Scientist: The target is PTS glucose transporter subunit IIA: MSIFRKRRKATPLTIAAPVSGEIIDIADVPDPVFAGKHMGPGFAVAPVSGDFTSPIDGLVMLVAPTLHAVSLRADNGAEVLVHVGVDTVELKGEGFTAHVNEGDRVRTGDPLLSVDLDSIRPRVPSLISPVVVTNAAGFTISERSNDPASVLSVTAG

The starting minibinder is: GVDYEEEFEKVKKKFLEEVDKNPKLKKNKKKMLKTFKKYFDRFEEEHKEELKKLSSDELAEVLEQINQKLLLFLFVNLN

Colleague: Every structure and outcome here is computed, not measured.

Scientist: Does the Q65E, F75D variant retain, exceed or fall short of the starting design's binding?

Colleague: It falls far short in the prediction, with no reliable bound arrangement. Binder F75 originally rests against target V33, F34 and M39, a greasy patch that probably disfavors aspartate. Q65E, beside target I3, may contribute.

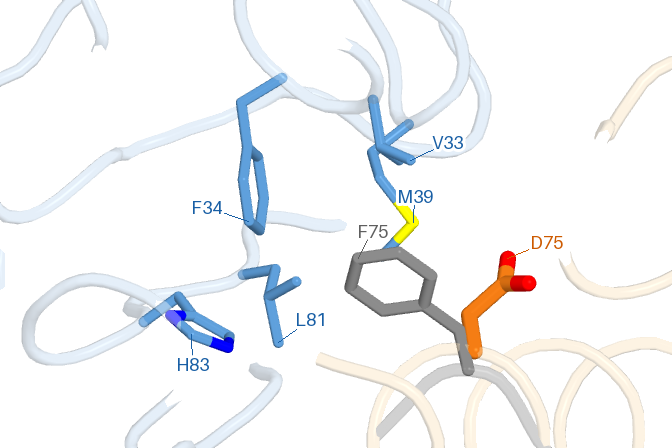
F75D near target V33, F34 and M39, with the old side chain gray, the new orange and target residues blue. Throughout, dashed lines are the polar contacts of just the one model drawn; the description keeps to bonds found in a majority of the models.

Scientist: How do N22D and V76A look for binding?

Colleague: Poor; predicted binding deteriorates. Binder residue 22 now only grazes target V33. Alanine gives up valine's packing against target L62 and A64 and its backbone hydrogen bond to H68, plausibly leaving that surface underfilled.

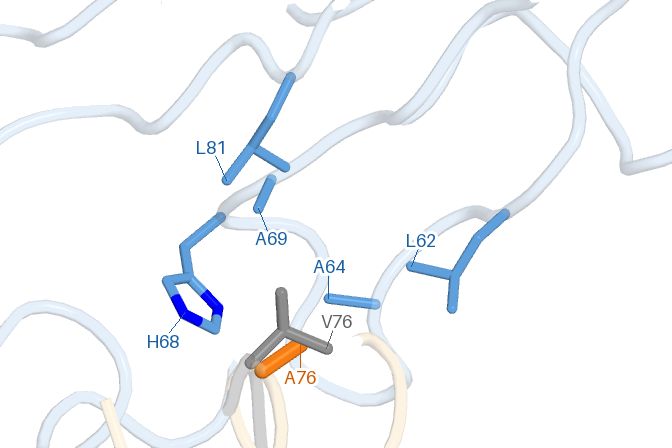
V76A near target L62, A64 and H68.

Scientist: Which binds more strongly, E50Q with E61A or the starting design?

Colleague: Neither; they look equivalent in the model, so the starting design stays. Binder Q50 keeps glutamate's contact with target F4. Alanine removes a salt bridge to target K6, which seems dispensable here.

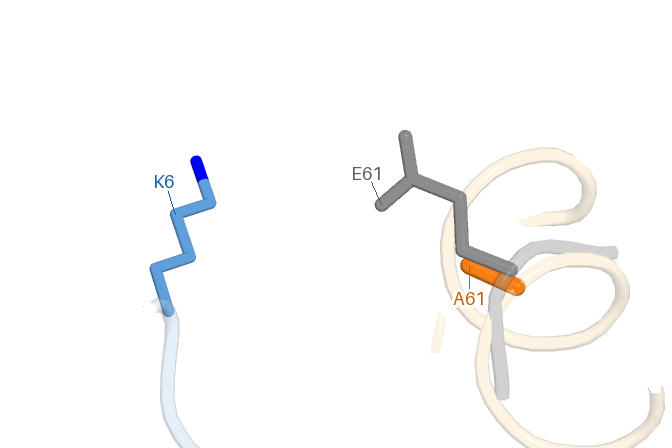
E61A near target K6.

Scientist: Are L54E and L78Y tolerated without loss of affinity?

Colleague: No, predicted affinity drops sharply, and no convincing complex forms. Binder L54 is among several residues surrounding target F4, whereas L78 only brushes target V89. A charge beside that aromatic ring may be costly, though this trial cannot separate the mutations.

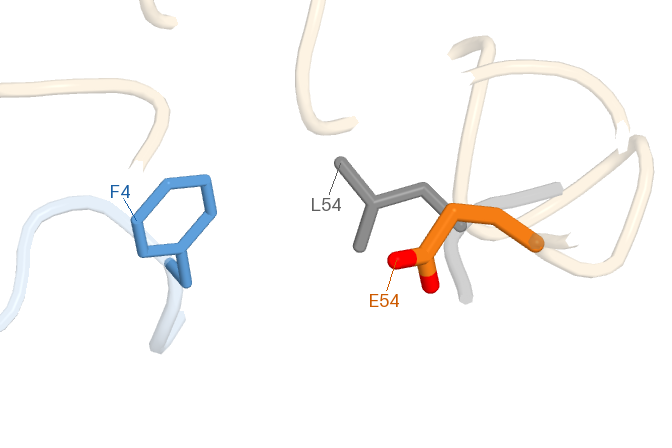
L54E near target F4, laid onto the earlier design's pose.

Scientist: Do F75R and N79D together retain the starting design's binding?

Colleague: They are predicted to fall far short, leaving the binder's placement uncertain. Arginine puts a charge where phenylalanine covers target V33, F34 and M39, probably a poor match. Binder N79, whose backbone bonds to target H83, also becomes charged.

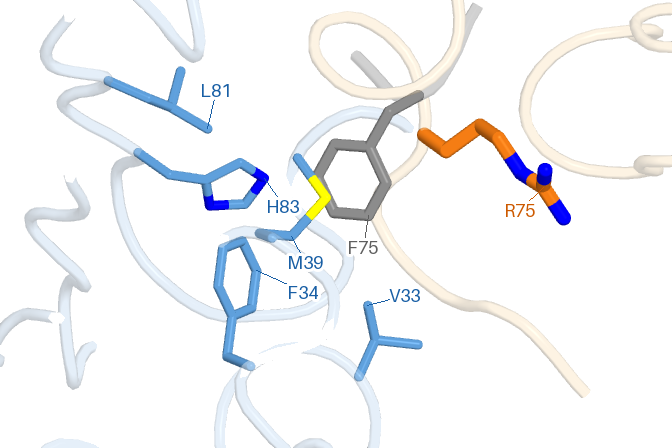
F75R near target V33, F34 and M39.

Scientist: How do K69R and N79H look?

Colleague: Promising: predicted binding improves, making this the current lead. Binder H79 keeps the bond to target H83, adds a backbone-to-backbone bond with T88 and leans on V33. Binder R69 approaches the like-charged target R73, where lysine had no stable contact, so histidine seems the likelier contributor.

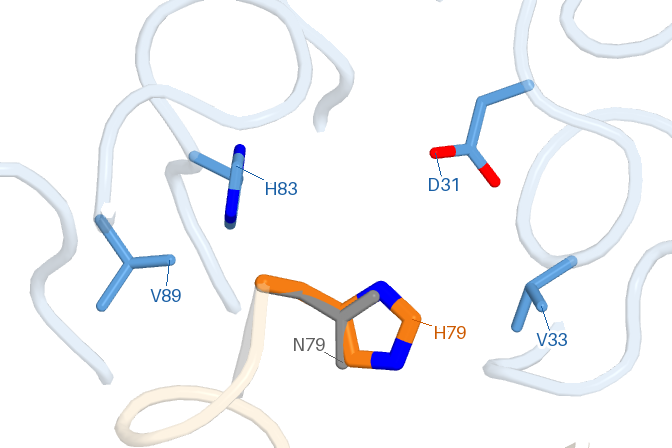
N79H near target D31, V33 and H83.

Scientist: Rank F73V with F75Y against the current lead.

Colleague: The lead is predicted to bind more strongly. Binder F73 lies against target L62 and P65, but valine scarcely reaches L62. Binder Y75 still covers target V33, F34 and M39. Lost packing or the added hydroxyl could outweigh contacts gained elsewhere.

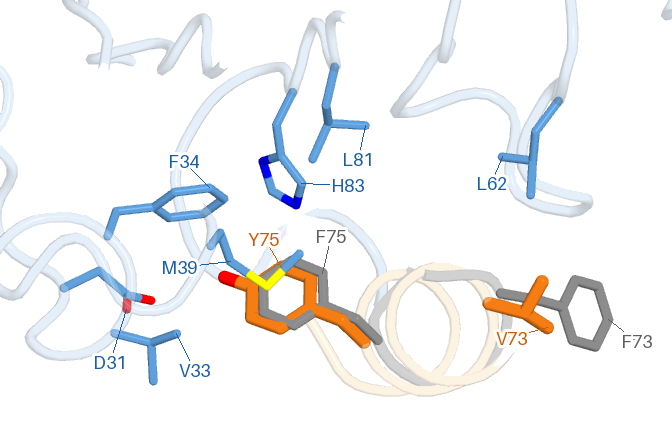
F75Y and F73V near target V33, F34, M39 and L62.

Scientist: Are K24Y and F43L tolerated?

Colleague: No, much of the predicted affinity is lost. Tyrosine trades a salt bridge with target D87 for a hydrogen bond and contact with V33. Leucine loses phenylalanine's hold on target I3 and F4, and binder H47 also leaves F4. Either change could matter.

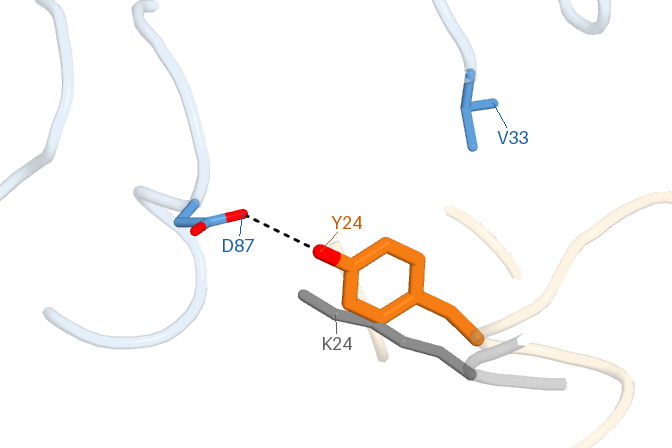
K24Y near target V33 and D87.

Scientist: Does F75Y with H79A match, exceed or trail the current lead?

Colleague: It trails by a wide predicted margin. Tyrosine keeps its packing and adds a hydrogen bond to target D31. Alanine preserves the backbone bonds but loses target V33, while binder V76 leaves target L62. With several contacts also gained, the size of the drop is unexplained.

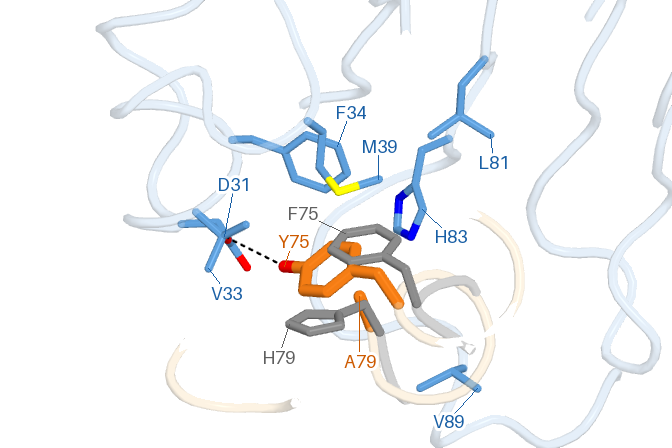
H79A and F75Y near target D31, V33, F34 and H83.

Scientist: What is the outlook for F43M and R69Y?

Colleague: Unremarkable, with predicted binding about unchanged, so neither is kept. Methionine loses target I3 and F4, while tyrosine meets target L62 and removes the like-charge pairing with R73. Losses and gains may cancel.

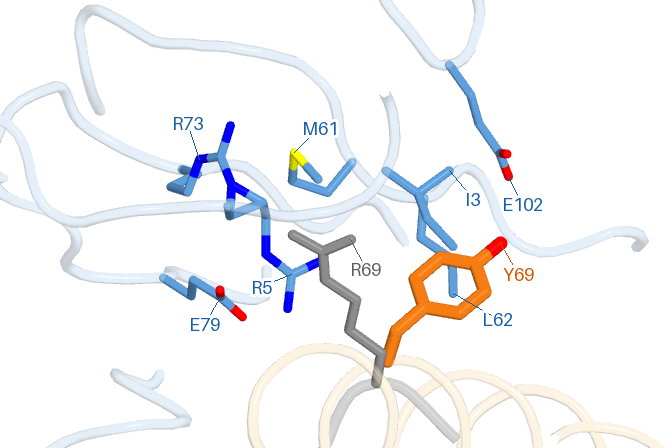
R69Y near target M61, L62 and R73.

Scientist: Which is stronger, K24N with E50D or the current lead?

Colleague: The lead, by prediction. Short, neutral asparagine loses the salt bridge to target D87, while binder D50 still meets target F4. The missing bridge is a plausible cause, although binder I66 also loses target I3, and binder H79 its bond to target T88.

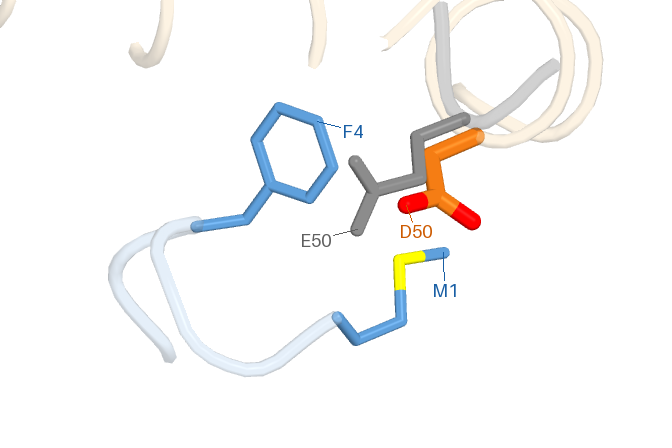
E50D near target M1 and F4.

Scientist: Can the binder take Q65K and L72V without losing affinity?

Colleague: Yes, and predicted affinity even improves, so both join the current lead. Lysine's long chain lies against target I3, and it hydrogen-bonds to the R5 backbone. Binder residue 72 switches from target L81 to T134, and binder R69 gains a salt bridge with target E79. These gains apparently outweigh lost packing against target L62.

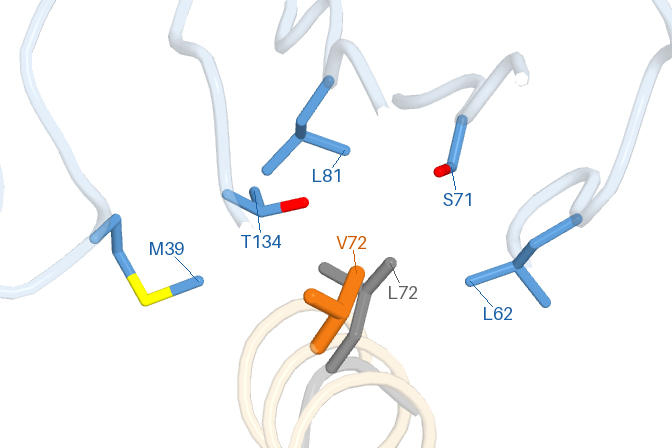
L72V near target L81 and T134.

Scientist: Do I66L and L78Y retain, exceed or fall short of that binding?

Colleague: They exceed it in the model, and both are carried forward. Binder residue 66 still sits against target I3, and residue 78 still just skims target V89, so the contacts do not explain the gain.

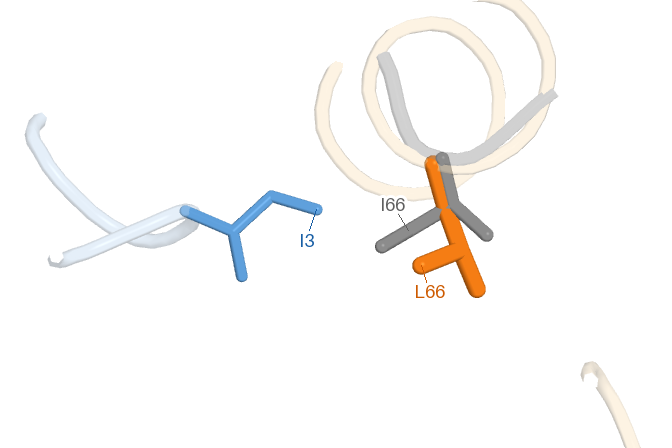
I66L near target I3.

Scientist: How do V72H and V76M look for binding?

Colleague: Very poor; predicted binding deteriorates greatly. Histidine still meets target T134. Methionine reaches more target residues, adding L62, V70 and S71, but the backbone bond to H68 disappears, and binder F75 loses target L81. The larger side chains may unseat the binder's third helix.

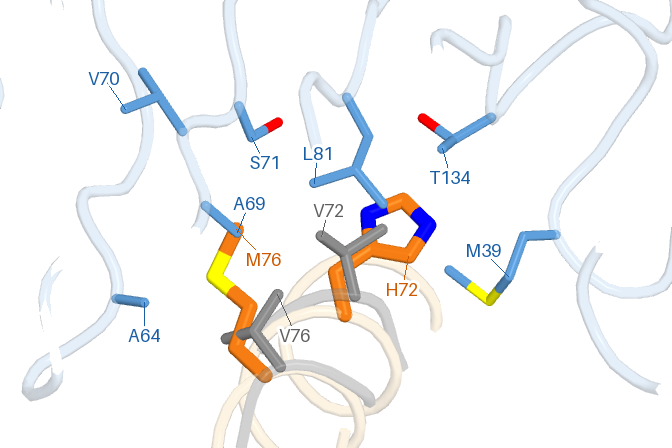
V76M and V72H near target A64, A69, S71 and T134.

Scientist: Where does R69D with F75V rank against the current lead?

Colleague: The lead has the stronger computed binding. Aspartate turns the salt bridge with target E79 into a like-charge pairing and loses M61. Valine keeps only target M39, giving up V33, F34 and L81. Repulsion and reduced coverage could both hurt.

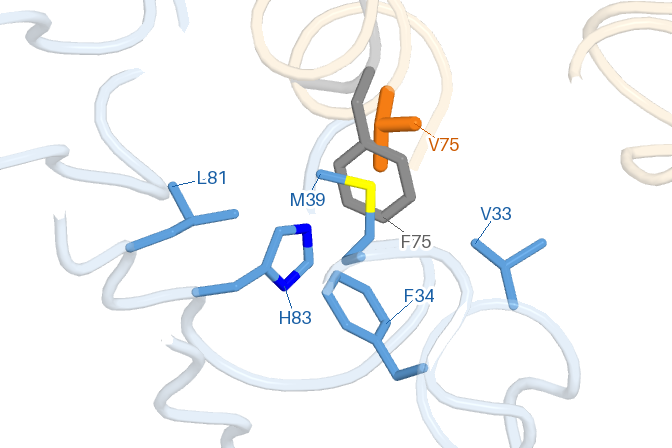
F75V near target V33, F34, M39 and L81.

Scientist: Is affinity preserved with E58M and L66A?

Colleague: No, it is predicted to fall steeply, with no dependable binding mode. In the lead, binder E58 pairs with target K6 and binder L66 contacts target I3. Methionine lacks the charge and alanine the reach, so both contacts probably suffer.

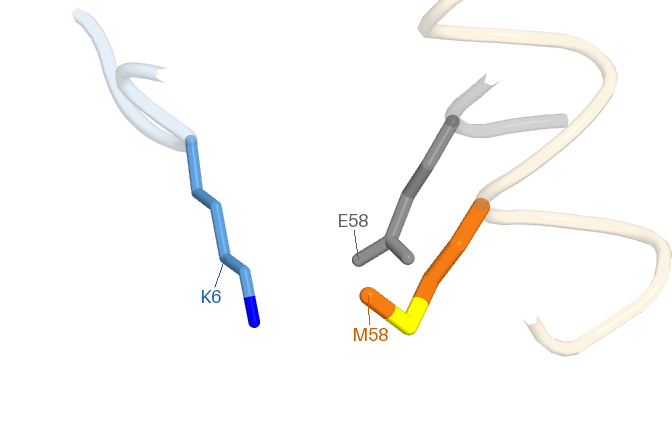
E58M near target K6, laid onto the earlier design's pose.

Scientist: Does N22E with F75Y match, beat or fall short of the current lead?

Colleague: It falls far short in predicted binding. Glutamate gains firmer contact with target V33, but tyrosine loses target F34 and L81, and binder R69 leaves target M61. The hydroxyl may suit this patch poorly, although F75Y never appears alone.

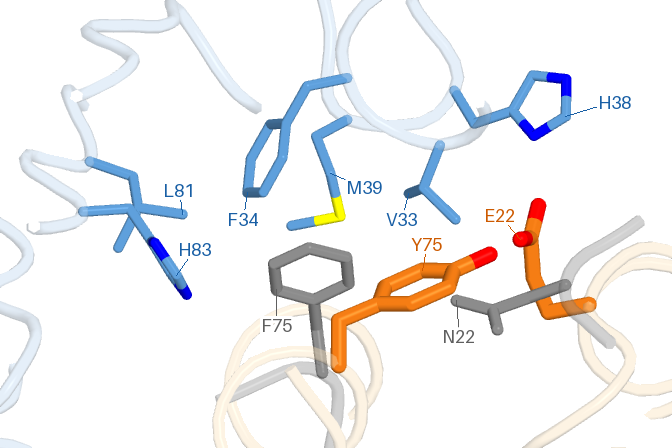
F75Y and N22E near target V33, F34, M39 and L81.

Scientist: Which design is best overall?

Colleague: The one carrying Q65K, I66L, K69R, L72V, L78Y and N79H. Its interface is confidently modelled, and its predicted binding is far better than the starting design's.

Its sequence is: GVDYEEEFEKVKKKFLEEVDKNPKLKKNKKKMLKTFKKYFDRFEEEHKEELKKLSSDELAEVLEKLNQRLLVFLFVNYH

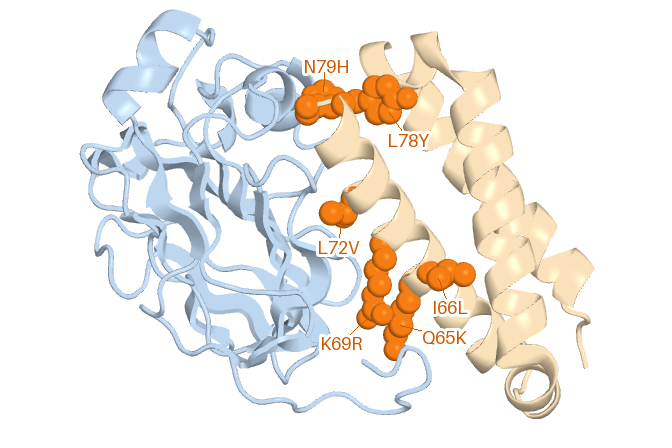
The final complex, with the target pale blue, the binder pale orange and side chains that differ from the start as orange spheres.

Scientist: What does this target want from a binder?

Colleague: The predictions favor covering two hydrophobic regions. Binder F43, H47, E50, L51, L54, V62, K65 and L66 surround target I3 and F4. Binder F75 covers target V33, F34, M39 and L81, flanked by aromatic F73 and compact valines at 72 and 76. Around these, they favor binder H79 for packing and backbone bonds, K65 for reaching the target backbone, and K24 opposite target D87.

Because the mutations come in pairs, individual preferences are inferences. Still, the predictions argue against charge at binder position 75, acids at 54 or 69, tyrosine or valine at 75, much smaller residues at 66, 73 or 76, and enlarging 72 and 76 together.